The starting design is a 67-residue helical minibinder, and its target is a bacterial NUDIX domain-containing protein.

Target sequence: MSEQHMRDPLPANPRRASRIILIGPGRRVLYLRAQEPQSGKVFWVMPGGGLEGAETFEQAAIRELDEEVGCPFTLGPCVWIRRHRHLWNGRPADQVERFFVAHTETWVMNPASQDAYITDHKWWTLDQLKSSREEFAPRSVSELLPDVLKGHYPSEPLDCGV

Starting binder sequence: SEPERLVEEGQALRAELRKYKAPRAREAHKALRLEVRAIDMLDYRPKVREEAKKQMEEARRVLAELQ

The binder sits mainly on its second helix, where R33 and R37 face an acidic patch made of the target's E64, E67, E68 and D115. Its first helix lies near target E52 and R63, while the end of helix 2 and the following loop meet the target's stretch from W88 to A93. All structures and binding effects here are predicted by computation, and none has been measured in a lab. Each variant is made from the best design so far, which I call the baseline.

Start with D43→N, in the loop after helix 2, where the aspartate only grazes target N89. In silico, affinity falls far below the baseline, and the variant cannot be placed reliably on the target. So faint a contact doesn't explain the drop. The charge may matter for the loop's own shape, but that is a guess.

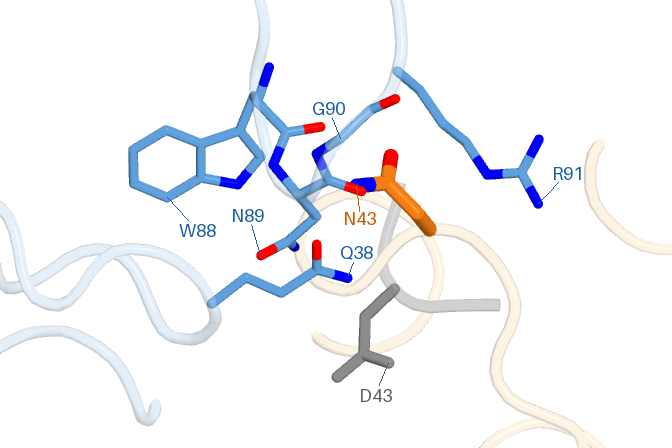
D43→N laid onto the baseline's pose near target W88, N89 and R91, with the old side chain gray, the new one orange and target residues blue. These views use one predicted model apiece and draw its polar contacts as dashes; a bond that most other predictions lack is treated as absent in the text.

R37→K + D43→N pairs that edit with a change on helix 2. Binder R37 forms salt bridges with target E64, E68 and D115 and hydrogen-bonds to the backbone of G48, close to the like charges of R15 and R63. The predicted outcome is a strongly destabilized complex, with no trustworthy pose. Lysine keeps the charge but offers fewer hydrogen-bonding directions than arginine. However, D43→N fares very badly alone, so this variant says little about lysine.

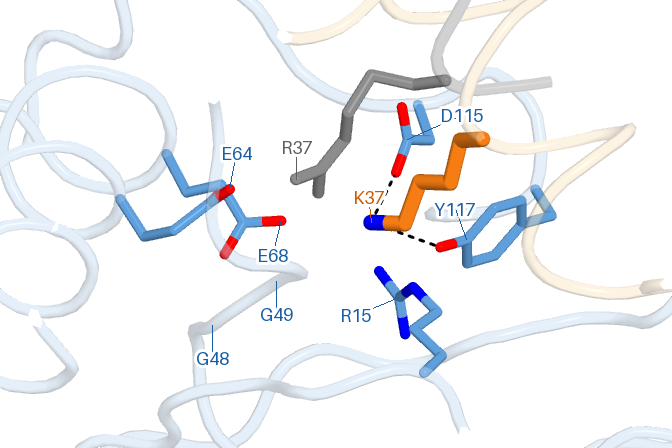
R37→K with target G48, E64, E68 and D115.

R33→Q + D40→N neutralizes two charges on helix 2. Binder R33 bridges to target E64, E67, E68 and D115 and hydrogen-bonds to S113, while binder D40 pairs with target R15. Against the baseline, the variant loses heavily on predicted affinity, and its position on the target is uncertain. Amides can hydrogen-bond but cannot form salt bridges, which is a likely reason, though the cost can't be divided between the edits.

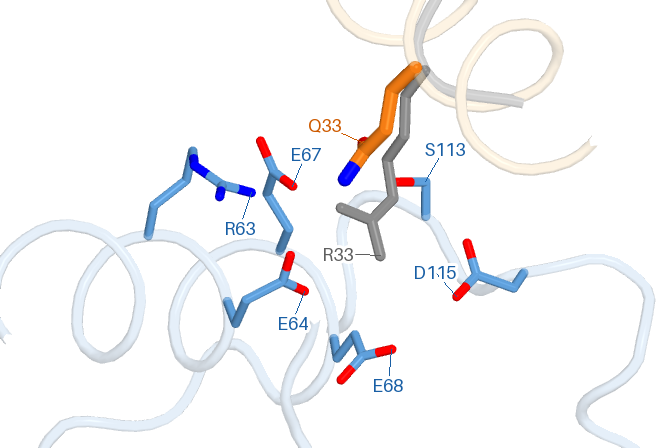
R33→Q laid onto the baseline's pose, with target E64, E67, E68 and D115.

On helix 1, Q11→N + R14→M shortens a glutamine that rests against target E52 and replaces an arginine that bridges to E52 and E67, near R63. Computed affinity declines, and no dependable binding mode emerges. Methionine has much of arginine's length without its charge, and asparagine may fall short of E52. Either could be responsible.

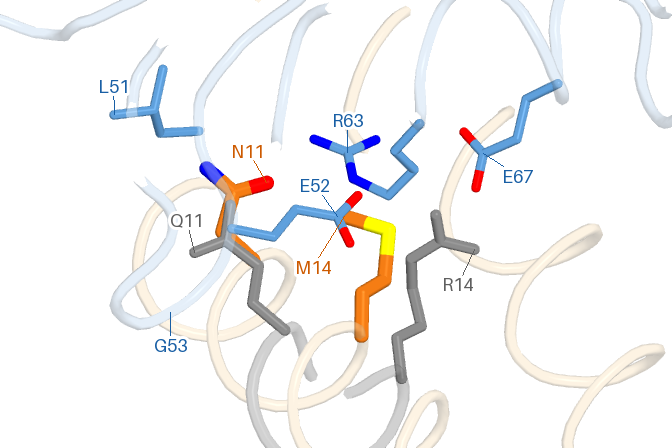
Q11→N + R14→M with target E52, R63 and E67.

R14→A + K30→V trims the same arginine, along with a binder lysine that lies against target S113. The pair is predicted to destabilize the complex, and the placement is again unclear. Alanine cannot reach the glutamates, while valine is short and, being branched near the backbone, a mediocre helix former. Losing R14 is common to this variant and the previous one, which is suggestive but doesn't isolate it.

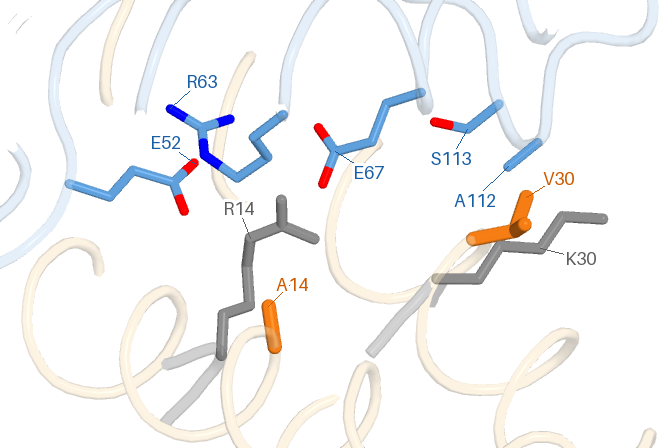
R14→A + K30→V with target E52, E67 and S113.

D40→E adds one carbon to the binder acid that touches and pairs with target R15. It roughly ties the baseline on predicted affinity and is not kept. The glutamate makes the same contacts with R15. Nearby, binder R37 settles against target D115 but gives up its bonds to G48 and E68. The site seems to accommodate either length of acid, with some adjustment by its neighbor.

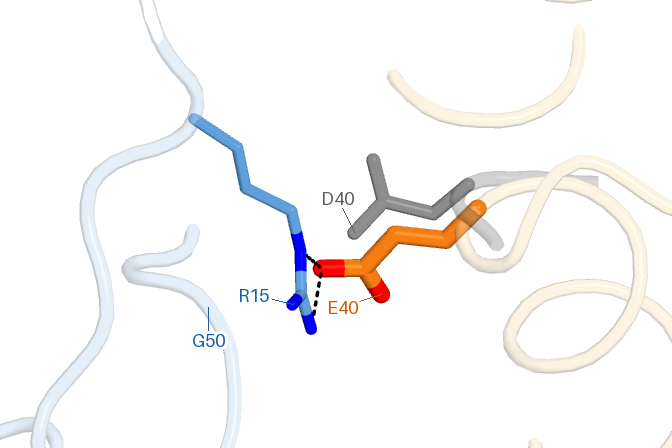
D40→E with target R15 and G50.

L42→W puts a large ring in the binder's loop, where leucine sits against target R91 and A93. In silico, affinity is on par with the baseline, which stays as it is. Tryptophan keeps A93 and trades R91 for target P11 and R15, and binder R37 gains contact with D115. The new surface apparently just makes up for what is given away.

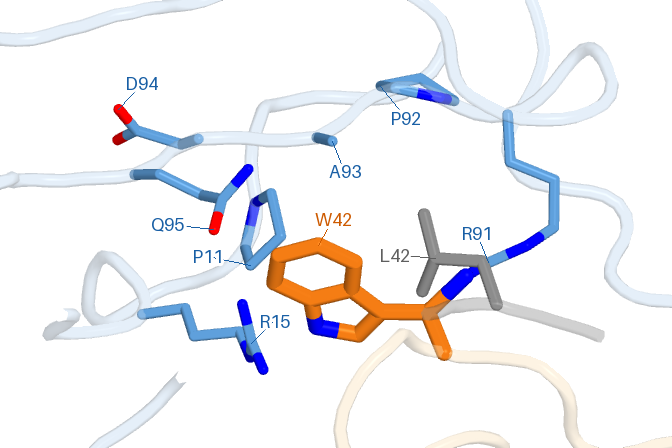
L42→W with target P11, R15, R91 and A93.

R33→E reverses the charge of the binder residue that bridges to target E64, E67, E68 and D115. The modelled complex is severely destabilized, with no well-defined pose. A carboxylate here would replace attraction with repulsion in the middle of the acidic patch. Together with the earlier variant containing R33→Q, this points to a need for positive charge at position 33.

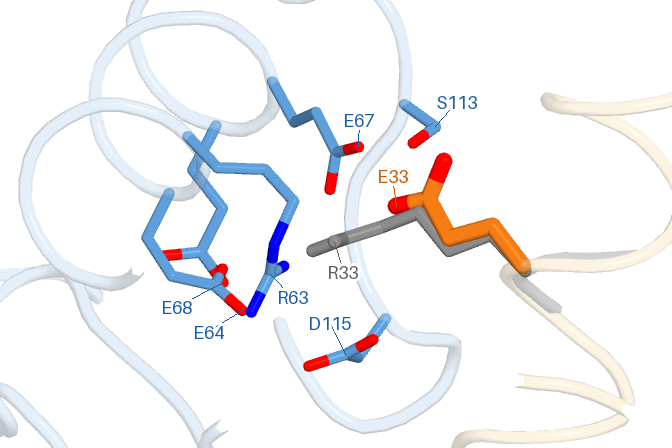
R33→E laid onto the baseline's pose, with target E64, E67, E68 and D115.

R14→Y + R37→N exchanges two binder arginines for neutral polar residues. R14 pairs with target E52 and E67, and R37 with E64, E68 and D115. This variant loses to the baseline on computed affinity, and where it would sit is unresolved. Neither replacement can form a salt bridge, so weaker charge pairing is plausible, with each edit's share unknown.

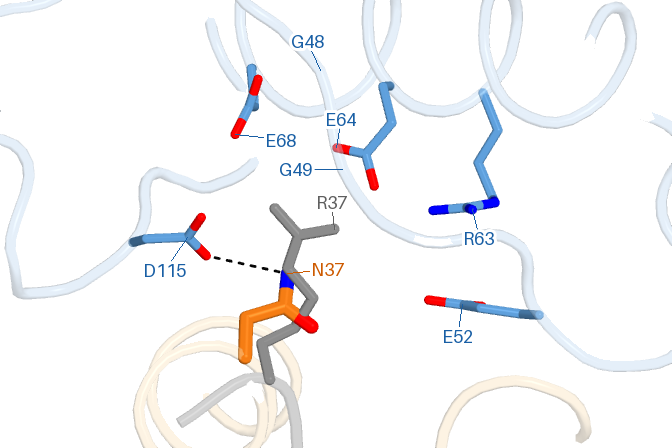
R37→N with target G48, E64, E68 and D115.

K30→Y changes the helix 2 lysine whose only partner is target S113. Predicted affinity improves, and this variant becomes the baseline. The tyrosine lies against target E67 and A112 as well as S113, and binder R33 now also nestles against S113 and is no longer close to target R63. Binder R18 loses its salt bridge to E67, evidently an affordable price. The likely gain is a broad ring covering the edge of the acidic patch, something the valine tried earlier would be too small to do.

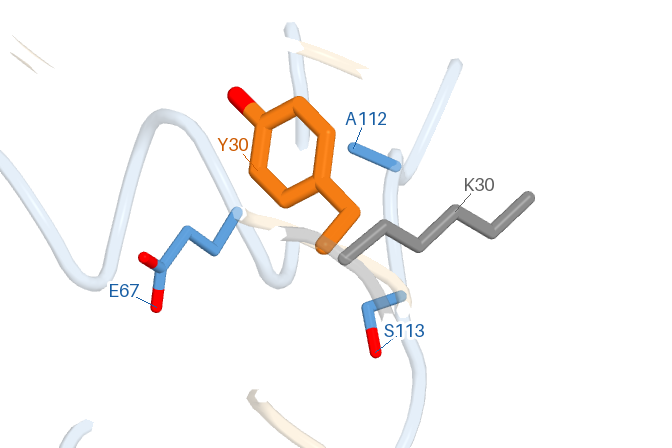
K30→Y with target E67, A112 and S113.

With Y30 in place, R37→A cuts the binder side chain that bridges to target E64, E68 and D115 down to a methyl group. The predicted outcome is a much less stable complex that cannot be positioned with any certainty. This time the edit to R37 stands alone. Alanine suits a helix well, so the missing salt bridges are the probable cause, and they seem to outweigh any repulsion from target R15 and R63.

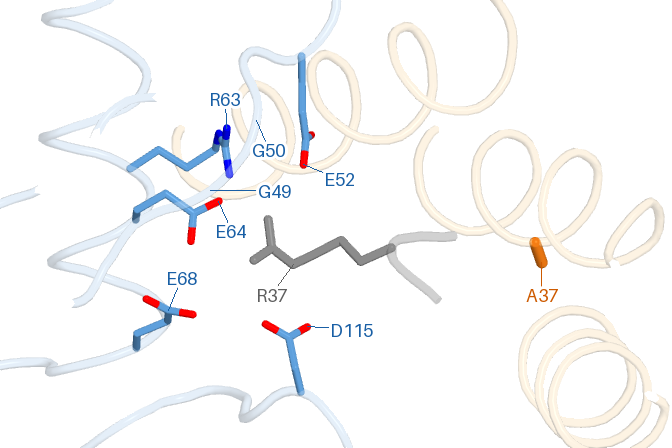
R37→A laid onto the baseline's pose, with target R63, E64, E68 and D115.

L42→W now comes up on the Y30 background, again replacing the leucine that touches target R91 and A93. Against this baseline, it loses on predicted affinity. The tryptophan contacts target R15 and A93 and makes a backbone hydrogen bond with R91, but the P11 contact seen earlier is absent. Binder M41 also loses its backbone bond to target N89, and binder Y44 comes off R91. The ring seems to unsettle its neighbors here, so an edit that is neutral on one background need not be on another.

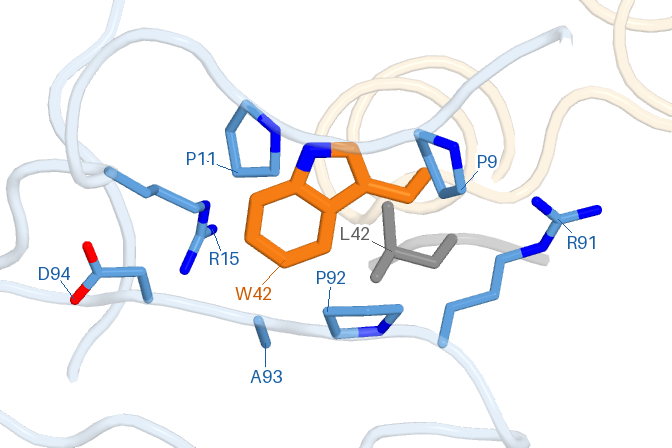
L42→W with target P11, R15, R91 and A93.

Y44→R replaces the binder loop tyrosine that lies along target R91. In silico, affinity drops below the baseline. The new arginine still touches R91, but it brings two positive charges together. An aromatic ring can rest against an arginine without that penalty, which probably makes tyrosine the better partner.

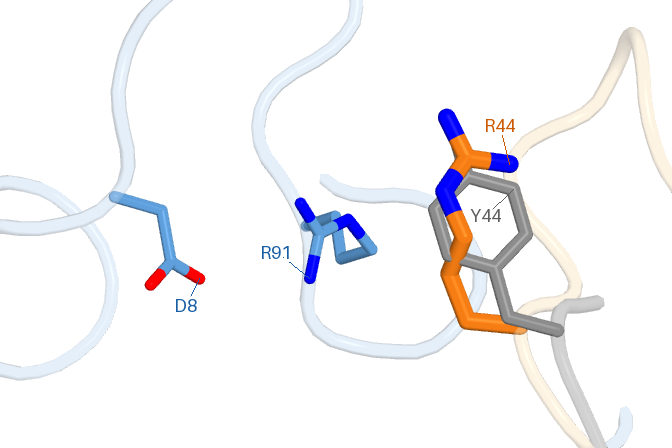
Y44→R with target D8 and R91.

R18→I + L42→E alters two separate parts of the interface. Binder R18 leans on target R63, and L42 on R91 and A93. The combination is predicted to destabilize the complex greatly, leaving no credible pose. Glutamate might look like a partner for R91, but it gives up nonpolar surface against A93, and isoleucine has less reach than arginine. Neither edit is tested alone, so both explanations stay open.

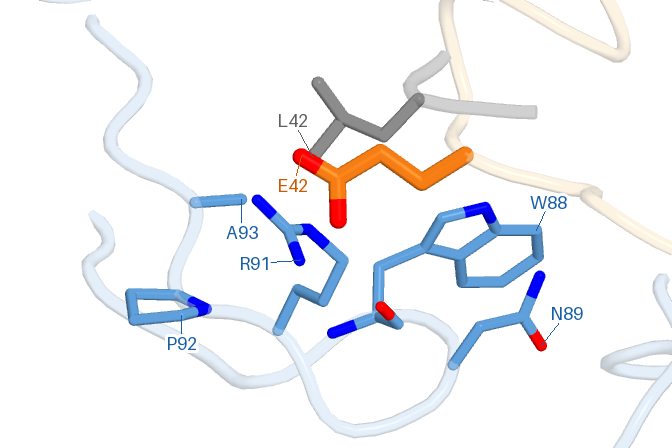
L42→E with target R91, P92 and A93.

M41→L changes the end of helix 2, where methionine presses against target W88 and makes backbone hydrogen bonds with W88 and N89. The variant loses to the baseline on modelled affinity. Leucine touches target R15 and Y117 instead, keeping the backbone bond to W88 but neither the side-chain contact with it nor the bond to N89. Binder R33 also stops resting on target S113. Methionine's flexible, unbranched chain may simply fit W88 better.

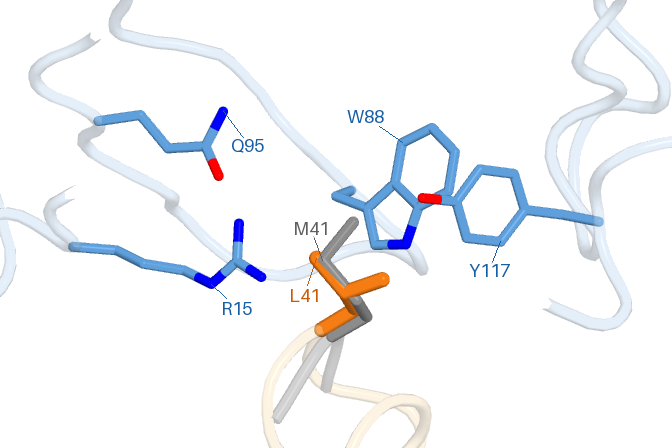
M41→L with target R15, W88 and Y117.

M41→Y tries an aromatic ring in place of the same W88-facing methionine. Computed affinity declines relative to the baseline. Like leucine, tyrosine contacts target R15 and Y117 and keeps only the backbone bond to W88 from the original set. An added hydrogen bond from binder R33 to the backbone of target S113 doesn't make up the difference. Two quite different side chains lose the same contacts, which suggests that the fit against W88 and N89 matters more than hydrophobic bulk.

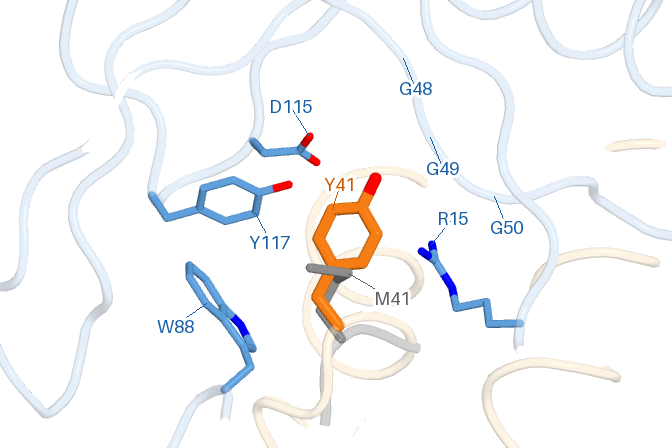
M41→Y with target R15, W88 and Y117.

H29→Y edits the binder position next to Y30, where histidine only brushes target E67. The predicted outcome is a more stable complex, and Y29 joins Y30 in the baseline. The tyrosine both lies against E67 and hydrogen-bonds to it, and binder R18 picks up a salt bridge with target E55. Tyrosine reaches farther than histidine and its hydroxyl is a good donor to a carboxylate, which likely turns a marginal contact into a useful one.

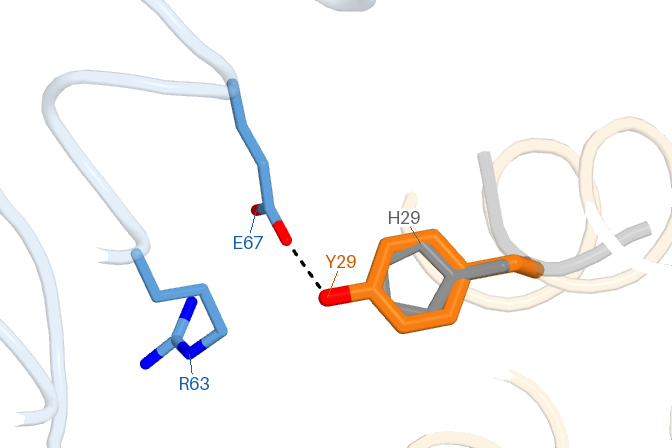
H29→Y with target R63 and E67.

L34→K + M56→I combines an edit on helix 2, where leucine barely reaches target S113 and Q114, with one on helix 3, where methionine has no consistent contact with the target. The variant beats the baseline on predicted affinity, and both edits are carried forward. Neither new residue holds a steady contact with the target, so the contacts don't explain the gain. Extra positive charge near an acidic surface or better internal packing could contribute, but neither edit can take the credit alone.

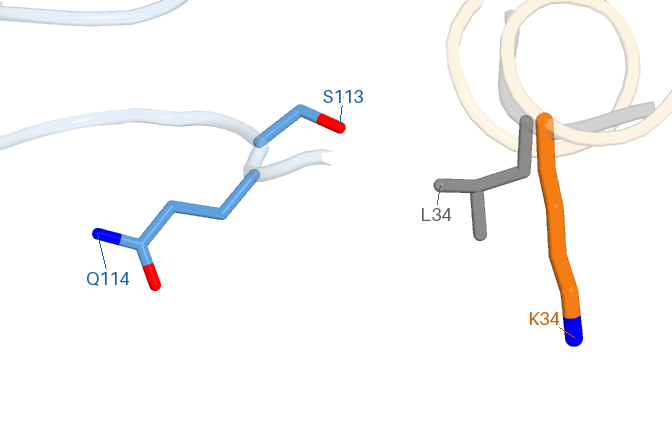
L34→K with target S113 and Q114.

That makes the best design H29→Y + K30→Y + L34→K + M56→I. It is predicted to bind far better than the start, and its interface is modelled with confidence.

Final binder sequence: SEPERLVEEGQALRAELRKYKAPRAREAYYALRKEVRAIDMLDYRPKVREEAKKQIEEARRVLAELQ

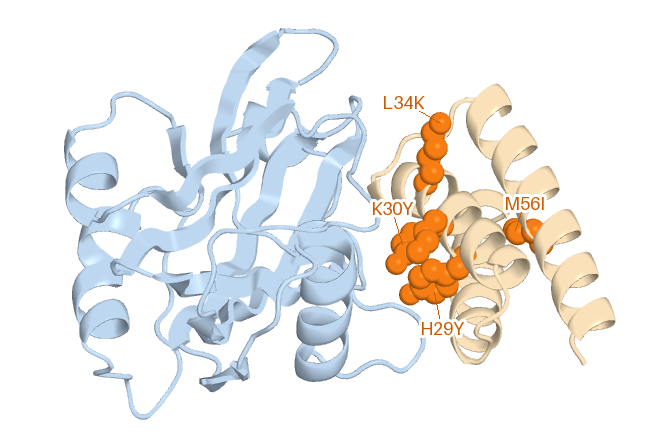
The final complex, with the target pale blue, the binder pale orange and the side chains that differ from the start as orange spheres.

For this target, the predictions favor arginines at binder positions 33 and 37, facing the acidic patch of E64, E67, E68 and D115. They also favor tyrosines at the edge of that patch, with Y29 hydrogen-bonding to target E67 and Y30 covering E67, A112 and S113. Binder R14 looks worth keeping for target E52 and E67, although it is only ever changed alongside another residue. Either acid at position 40 serves to pair with target R15.

At the other end of the interface, the predictions prefer binder M41 against target W88, L42 against R91 and A93, and Y44 along R91. They also prefer keeping D43 and including K34 with I56, for reasons the contacts don't reveal. They argue against reversing the charge at 33, truncating 37, putting leucine or tyrosine at 41, adding tryptophan's bulk at 42, and placing a positive charge at 44 beside the target's R91.